# Tuning a minibinder against a bS18 acetyltransferase

Target, [ribosomal protein bS18]-alanine N-acetyltransferase from Desulfobulbales: MQKAWSDRILVKAMASNDVEAVVDLEKQVFSPWNKSLIKSELKYASSIALVVKTAGELAGWCCCRYENTEAELLKMTVAEKWRRRSVATRLLNALESRLRAMSVESLYLEVRAKNVPATTFYNQAGFTVTGRRINYYSQPNDHALILQKLLYDH

Starting minibinder, 68 residues: MITLTHRQLSDHEVEFTLRDGDVVMTTIIEFEEVTPETIARAGRAELRHFIRFLEAGPDFAERREAAL

The predicted pose of the binder on its target:
């Protein structure tokens, strides 16, 4: 049953009726965003918010702001249940495609220095470390790695 | 009026300070190499971050993070 009608992974623009599911997803991470902040990013003019749905569930989300030729991926969260199912790859690919269509040339993001799965993923996706915010995160304490990907042809 | 200043703390560390009246945000960023270009780019990013802080108020405590 589940496989037959929910076999497809869909990346879509986030809508207001996705907010509650995104809030619930955020409860799974160290640095959750609250509902008010999620709603404000959905309304921000120069922003992109995407969700991934599979098997009738919200498997992941991200949000990004862009200005001129630079963009900042502010949040990406993938449900623990759906990790290693290409959800992050699909979110990132969809985001980059939209940013390229807007002539964005550089995408930046921040991630806990100790989050090895995430740092490995972004390195394999073509991001490189350009800096580090000292003790940016708490509970637990951690630095933020600042990563950059160039979105134009190499 | 927003002001942005920076102070190099070492060969690899720069402290950025943003102010809007009594509201102050500081951050220390470590670079592989400190150059005028890395400072300028980071300054633009810090300014955007601070403006978002001013917009969000109490919600800014929520950190940006591209986790998996």
């Amino acid at each position: 049953m589940q496989k037959a009608w929910s076999d497809r992974i869909l990346v879509k623009a986030m809508a207001s009726n996705d907010v509650e599911a995104v809030v619930d997803l955020e409860k799974q991470v160290f640095s959750p965003w609250n509902k008010s902040l999620i709603k404000s990013e959905l309304k921000y003019a120069s922003s992109i918010a995407l969700v991934v749905k599979t098997a009738g569930e919200l498997a992941g989300w991200c949000c990004c702001r862009y200005e001129n030729t630079e963009a900042e991926l502010l949040k990406m969260t993938v449900a623990e249940k759906w990790r290693r199912r290409s959800v992050a790859t699909r979110l990132l690919n969809a985001l980059e495609s939209r940013l390229r269509a807007m002539s964005v040339e550089s995408l930046y993001l921040e991630v806990r220095a100790k989050n090895v799965p995430a740092t490995t993923f972004y390195n394999q996706a073509g991001f490189t470390v350009t800096g580090r915010r000292i003790n940016y995160y708490s509970q637990p304490n951690d630095h933020a790695l600042i990563l950059q990907k160039l979105l134009y042809d190499h | 009026m927003i002001t942005l200043t920076h102070r190099q703390l070492s060969d690899h560390e720069v402290e950025f300070t943003l102010r809007d009246g009594d509201v102050v945000m500081t951050t220390i960023i470590e670079f592989e190499e400190v150059t005028p270009e890395t400072i300028a780019r980071a300054g633009r990013a810090e300014l955007r971050h601070f403006i978002r802080f001013l917009e969000a108020g109490p919600d800014f405590a929520e950190r940006r993070e591209a986790a998996l």

The target's site combines charged strand residues (Arg65, Glu70, Glu72, Glu110, Arg112, Arg132, Arg133), a nonpolar patch at Trp33 and Leu37, and a loop bearing Tyr136 and Tyr137. The binder meets it with its third strand, two helices and a tail lying between target Met76 and Glu110.

All structures and outcomes here are computed, and none has been checked in the laboratory. Each candidate is compared with the reference, the best design so far.

## Candidate 1

What follows from mutating binder glutamate 46 to leucine, histidine 49 to arginine and glutamate 55 to aspartate?

Predicted binding is far weaker. In the reference, both Glu46 and His49 of the first helix engage target Arg133. Removing a negative charge and adding a positive one there may cause repulsion, but the candidate cannot be placed reliably enough to tell.

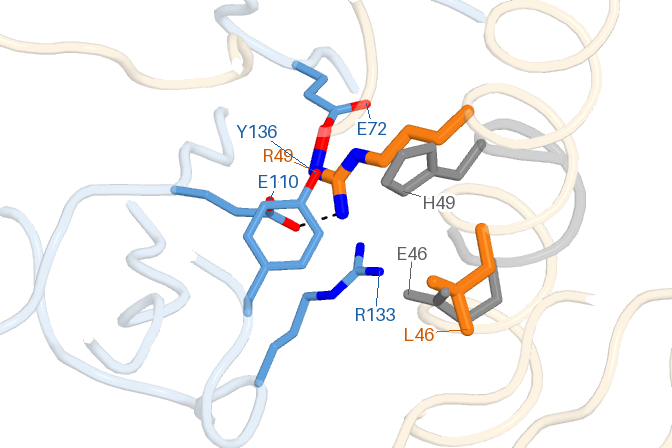
Glutamate 46 to leucine and histidine 49 to arginine near target Arg133, with old side chains gray, new ones orange and target residues blue. In every panel, a dashed line is a polar contact in that particular model; the text follows the consensus of the predictions, so the two can differ.

## Candidate 2

How does the binder fare with arginine 41 to lysine, glutamate 55 to proline and glutamate 62 to methionine?

It comes out behind in the prediction. Lys41 still reaches target Tyr108, but Pro55 loses the salt bridge to target Arg65, and Met62 loses target Trp33 and Asn34. Proline may also strain the helix, though no mutation can be singled out.

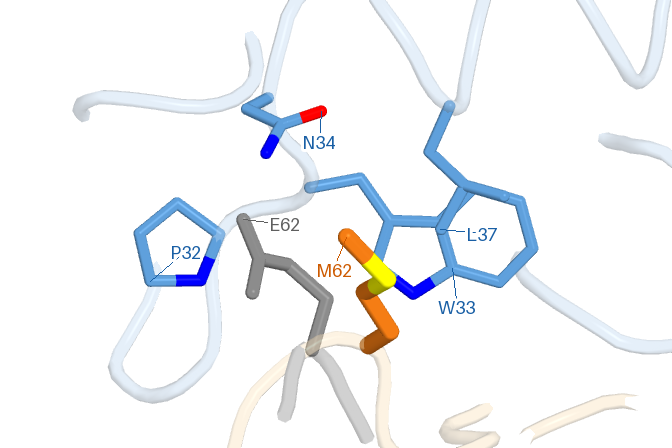
Glutamate 62 to methionine beside target Trp33, Asn34 and Leu37.

## Candidate 3

What does arginine 63 to threonine do in the binder's second helix?

It is predicted to weaken binding. Arg63 lies against target Tyr136 and Tyr137 and hydrogen-bonds to the Tyr136 backbone. Threonine engages target Trp33 instead, probably being too short to reach the tyrosines.

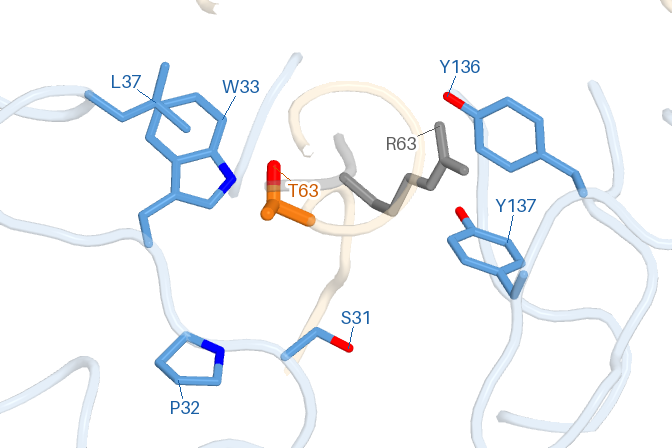
Arginine 63 to threonine with target Trp33, Tyr136 and Tyr137.

## Candidate 4

What about glutamate 62 to histidine, glutamate 65 to tryptophan and alanine 66 to asparagine?

Together they are predicted to destabilize the complex. Binder position 65 loses its salt bridge to target Arg112 and its backbone pairing with Leu74 and Met76, while position 66 leaves target Leu73, Leu109 and Tyr122. The bulkier residues appear to displace the tail.

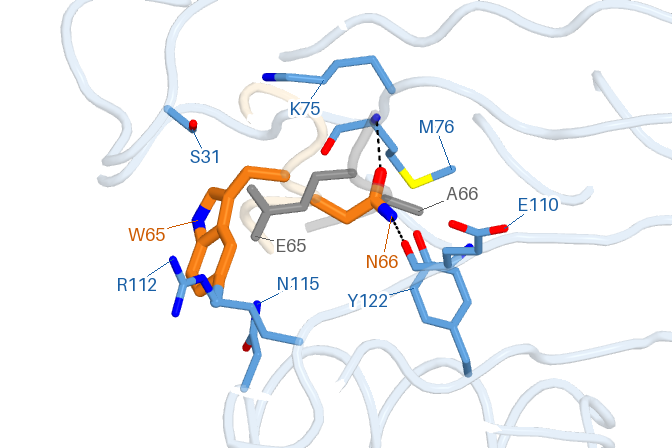
Glutamate 65 to tryptophan and alanine 66 to asparagine near target Met76, Glu110 and Arg112.

## Candidate 5

How does the tail respond to glutamate 65 to valine alone?

Predicted binding is weaker. Binder Glu65 bonds with target Ser31, Arg112 and the backbone of Leu74 and Met76, whereas valine keeps only a contact with target Tyr137. The acidic side chain likely helps hold the tail's backbone in register.

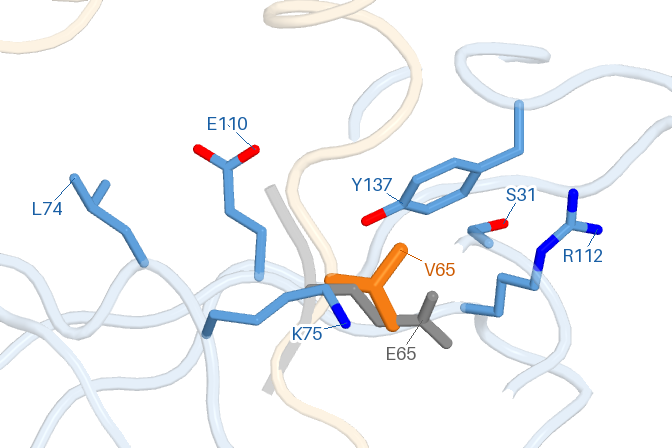
Glutamate 65 to valine among target Ser31, Arg112 and Tyr137.

## Candidate 6

What results from glutamate 30 to phenylalanine, glutamate 55 to alanine and glutamate 62 to tyrosine?

Predicted binding is essentially unchanged, and the reference stays. Salt bridges to target Arg132 and Arg65 disappear, but binder Phe30 keeps its backbone pairing with Arg132 and rests against it. Binder Tyr62 still covers target Trp33 and Leu37. Gains and losses may cancel.

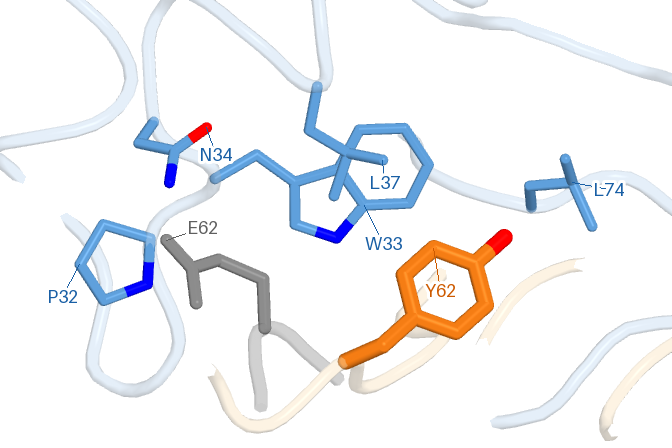
Glutamate 62 to tyrosine near target Trp33 and Leu37.

## Candidate 7

What is the effect of glutamate 62 to alanine by itself?

The candidate comes out about level in the prediction and is not adopted. Alanine still contacts target Trp33 but gives up Leu37 and the hydrogen bonds to Asn34, suggesting that those contacts add little overall.

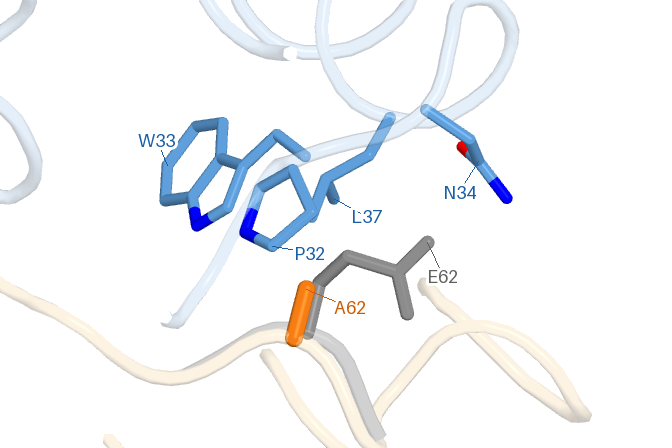
Glutamate 62 to alanine with target Trp33 and Asn34.

## Candidate 8

How do glutamate 30 to lysine, glutamate 46 to aspartate and leucine 68 to methionine fare?

They are predicted to weaken binding greatly, and no trustworthy arrangement of the complex emerges. Binder Glu30 and Glu46 normally pair with target Arg132 and Arg133, while binder Leu68 rests on target Ala118 and Phe121. Reversing one charge and shortening the other acid could spoil both pairs, but the cause is uncertain.

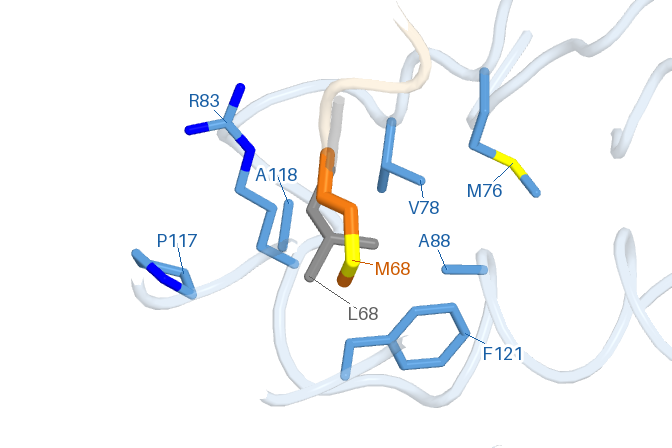
Leucine 68 to methionine near target Arg83, Ala118 and Phe121.

## Candidate 9

What comes of glutamate 30 to glutamine, arginine 41 to proline and alanine 67 to leucine?

The prediction puts this candidate behind. Gln30 cannot form the salt bridge to target Arg132, Pro41 only grazes target Tyr108, and Leu67 trades backbone pairing with target Met76 for contact with Val29. Any of these could contribute.

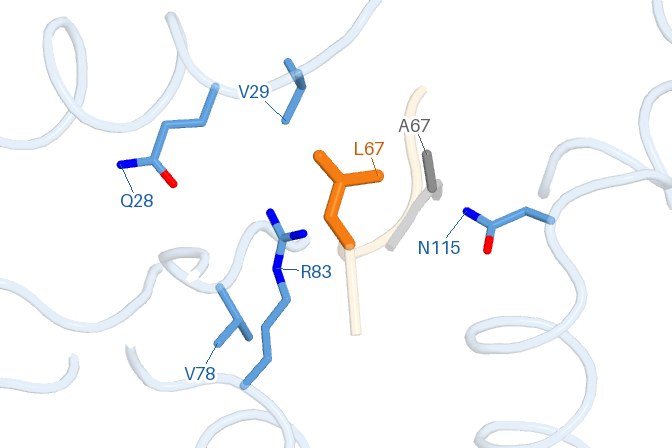
Alanine 67 to leucine near target Val29 and Val78, with the old binder overlaid on the new pose.

## Candidate 10

What does glutamate 55 to tyrosine do in the first helix?

It is predicted to destabilize the complex. The salt bridge to target Arg65 goes, and tyrosine finds no lasting partner. Candidate 6 tolerates losing that bridge, so other losses, including the one between binder Arg48 and target Glu70, may matter too.

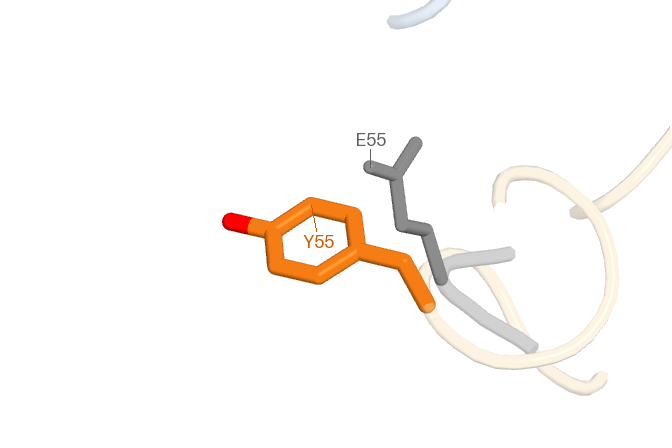
Glutamate 55 to tyrosine, with no target residue near enough to draw.

## Candidate 11

How about glutamate 46 to leucine, histidine 49 to tyrosine and glutamate 62 to serine?

Predicted binding is weaker. Binder positions 46 and 49 give up their salt bridge and hydrogen bond to target Arg133. A new hydrogen bond from Ser62 to the backbone of target Pro32 apparently does not compensate.

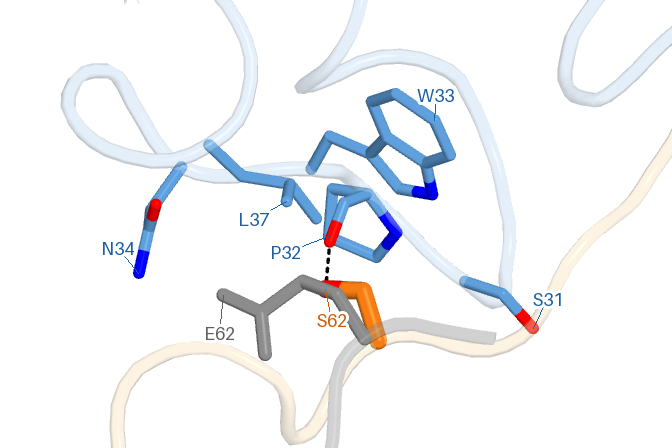
Glutamate 62 to serine beside target Pro32 and Trp33.

## Candidate 12

What follows from phenylalanine 31 to methionine, arginine 44 to isoleucine and glutamate 46 to proline?

The candidate comes out far behind in the prediction, with its placement unresolved. The mutations remove the salt-bridge partners of target Glu70 and Arg133 and put proline in a helix, all plausible but unseparated causes.

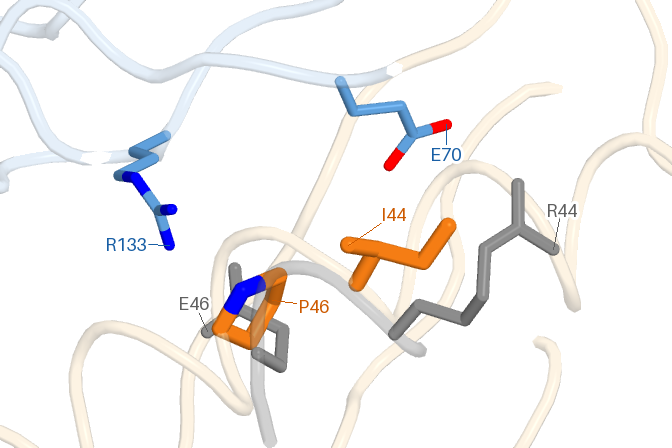
Arginine 44 to isoleucine and glutamate 46 to proline near target Glu70 and Arg133, with the candidate overlaid on the earlier pose.

## Candidate 13

What does alanine 45 to methionine do in the first helix?

It is predicted to strengthen binding, and this candidate becomes the reference. Alanine merely brushes target Glu72, whereas methionine reaches target Tyr108 and Ile146. Its long, flexible side chain probably fills unused space against these hydrophobic surfaces.

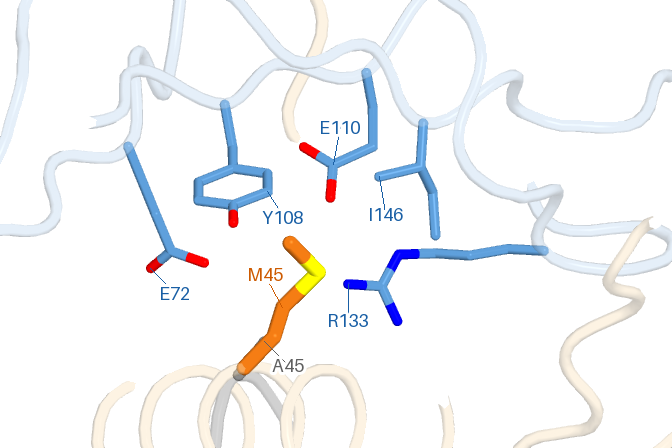
Alanine 45 to methionine among target Glu72, Tyr108 and Ile146.

## Candidate 14

How does this reference respond to arginine 52 to phenylalanine, glutamate 62 to alanine and alanine 67 to glycine?

Predicted binding is stronger, and all three mutations carry forward. Binder Arg52 sits near the like charge of target Arg65; phenylalanine removes that pairing and settles against target Trp33 and Leu37. Ala62 makes only faint contact, and Gly67 preserves backbone pairing with target Met76. The chemistry at 52 is suggestive, but its contribution is not isolated.

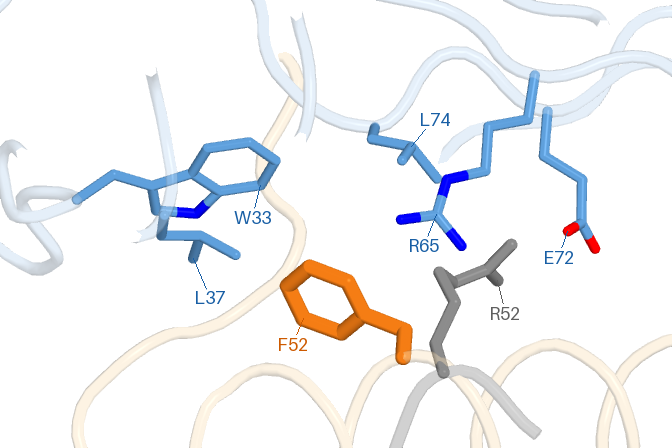
Arginine 52 to phenylalanine with target Trp33, Leu37 and Arg65.

## Candidate 15

What results from isoleucine 28 to phenylalanine, alanine 66 to glutamate and glycine 67 to valine?

They are predicted to weaken binding. Phe28 retains the contacts with target Ile134, but Glu66 and Val67 lose backbone pairing with target Glu110 and Met76. The tail seems to have little room for larger side chains here.

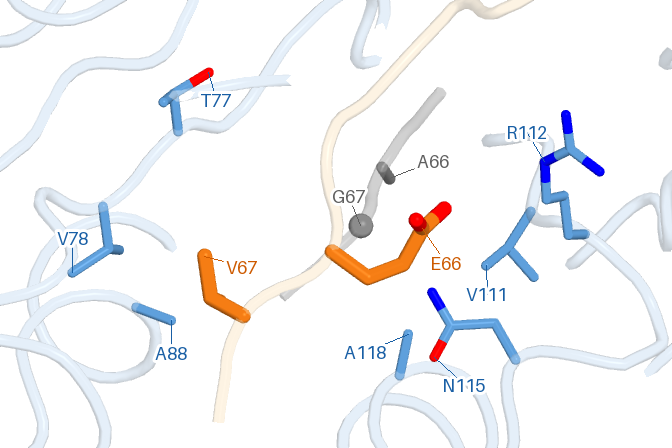
Alanine 66 to glutamate and glycine 67 to valine near target Val78 and Asn115, with the old binder overlaid on the new pose.

## Candidate 16

What about alanine 66 to tyrosine alone?

It comes out behind in the prediction. Alanine nestles among target Leu73, Leu109 and Tyr122, its backbone bonded to Glu110 and Tyr122. Tyrosine exchanges all this for contact with target Lys75, probably because its ring does not fit.

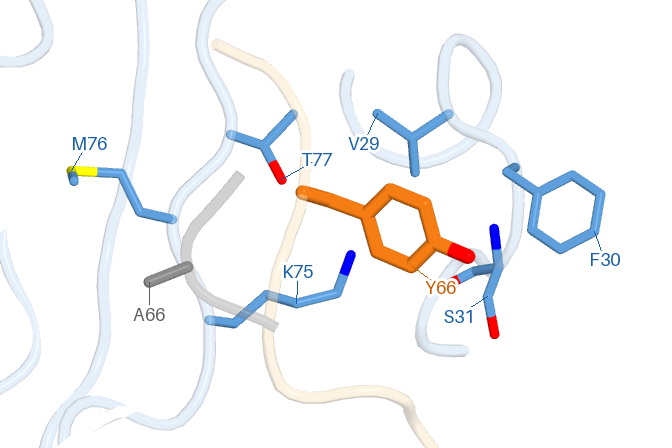
Alanine 66 to tyrosine near target Lys75 and Met76, with the old binder overlaid on the new pose.

## Candidate 17

What comes of histidine 12 to arginine, glutamate 32 to proline and arginine 41 to phenylalanine?

They are predicted to stabilize the complex, and all three join the reference. Phe41 keeps contact with target Tyr108, a natural partner for an aromatic ring, and adds Glu70. Binder Pro32 skims target residues 129 to 131 and may stiffen its own loop, while Arg12 has no consistent partner. Credit belongs to the set.

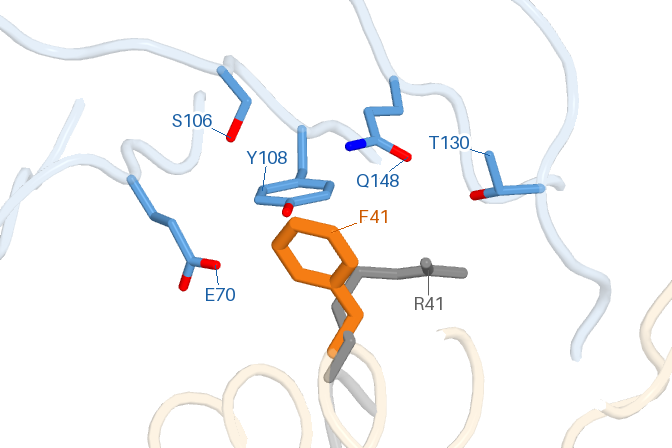
Arginine 41 to phenylalanine beside target Glu70 and Tyr108.

## Candidate 18

What is the effect of glutamate 55 to aspartate?

Predicted binding hardly changes, so the reference keeps glutamate. Both acids form the salt bridge with target Arg65, which seems to tolerate the shorter reach.

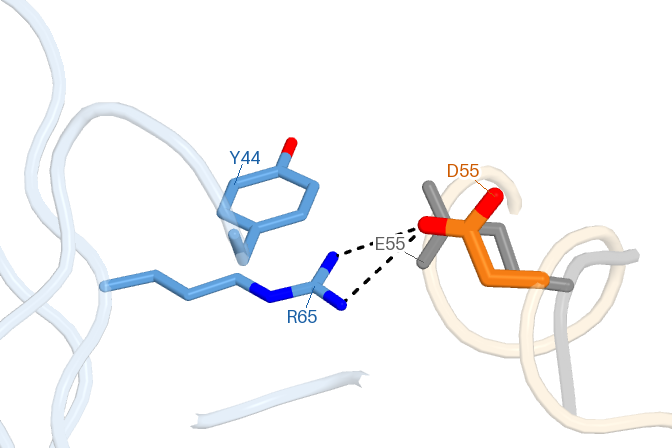
Glutamate 55 to aspartate near target Tyr44 and Arg65.

## Candidate 19

How do phenylalanine 41 to histidine, arginine 64 to aspartate and alanine 66 to valine fare?

They are predicted to destabilize the complex severely. Binder Arg64 bridges target Glu72 and Glu110; aspartate, presumably repelled by them, pairs with target Arg112 instead. Val66 shifts its backbone pairing from target Glu110 to Met76, while His41 stays on target Tyr108. The tail appears to slip out of register, though no single mutation can be blamed.

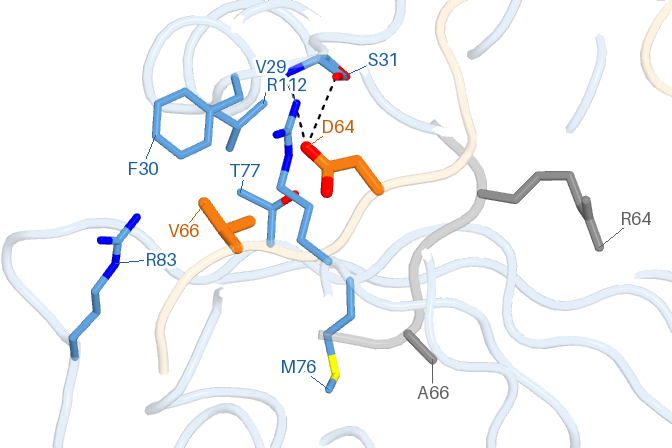
Arginine 64 to aspartate and alanine 66 to valine near target Met76 and Arg112, with the old binder overlaid on the new pose.

## The resulting design

Candidate 17 is the best overall, far ahead of the start in the prediction and with a confidently modelled interface. It carries Arg12, Pro32, Phe41, Met45, Phe52, Ala62 and Gly67.

Final sequence: MITLTHRQLSDREVEFTLRDGDVVMTTIIEFPEVTPETIAFAGRMELRHFIFFLEAGPDFAARREAGL

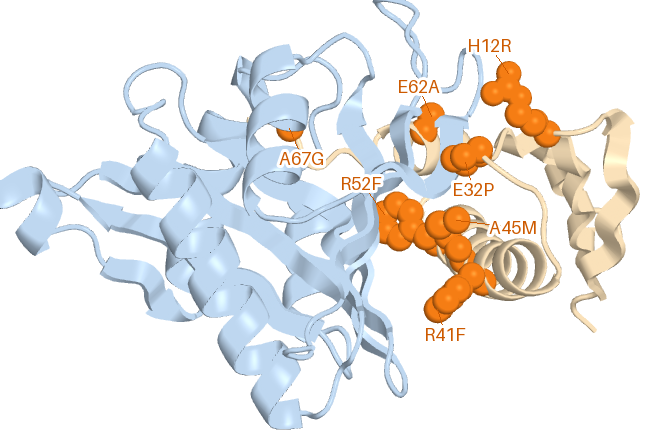
The final complex, with the target pale blue, the binder pale orange and side chains differing from the start as orange spheres.

## What this target wants

The predictions favor a tail whose backbone pairs with target Leu74, Met76 and Glu110. Single mutations support keeping the binder's long Arg63, acidic Glu65 and small Ala66. Combined mutations also point to a positive residue at 64 and a small one at 67.

Along the first helix, they favor methionine at 45, toward target Ile146, and, less certainly, phenylalanines at 41 and 52, toward target Tyr108 and the Trp33 patch. Binder Glu30, Arg44 and Glu46 complement target Arg132, Glu70 and Arg133. Every candidate that alters Glu46 falls behind, although none alters it alone. Binder position 62 tolerates alanine, and 55 accepts either acid.

The predictions argue against bulk at binder positions 66 and 67, hydrophobic replacements at 65, tyrosine at 55 and, on evidence from combined mutations only, prolines in the first helix or reversed charges at 30 and 64.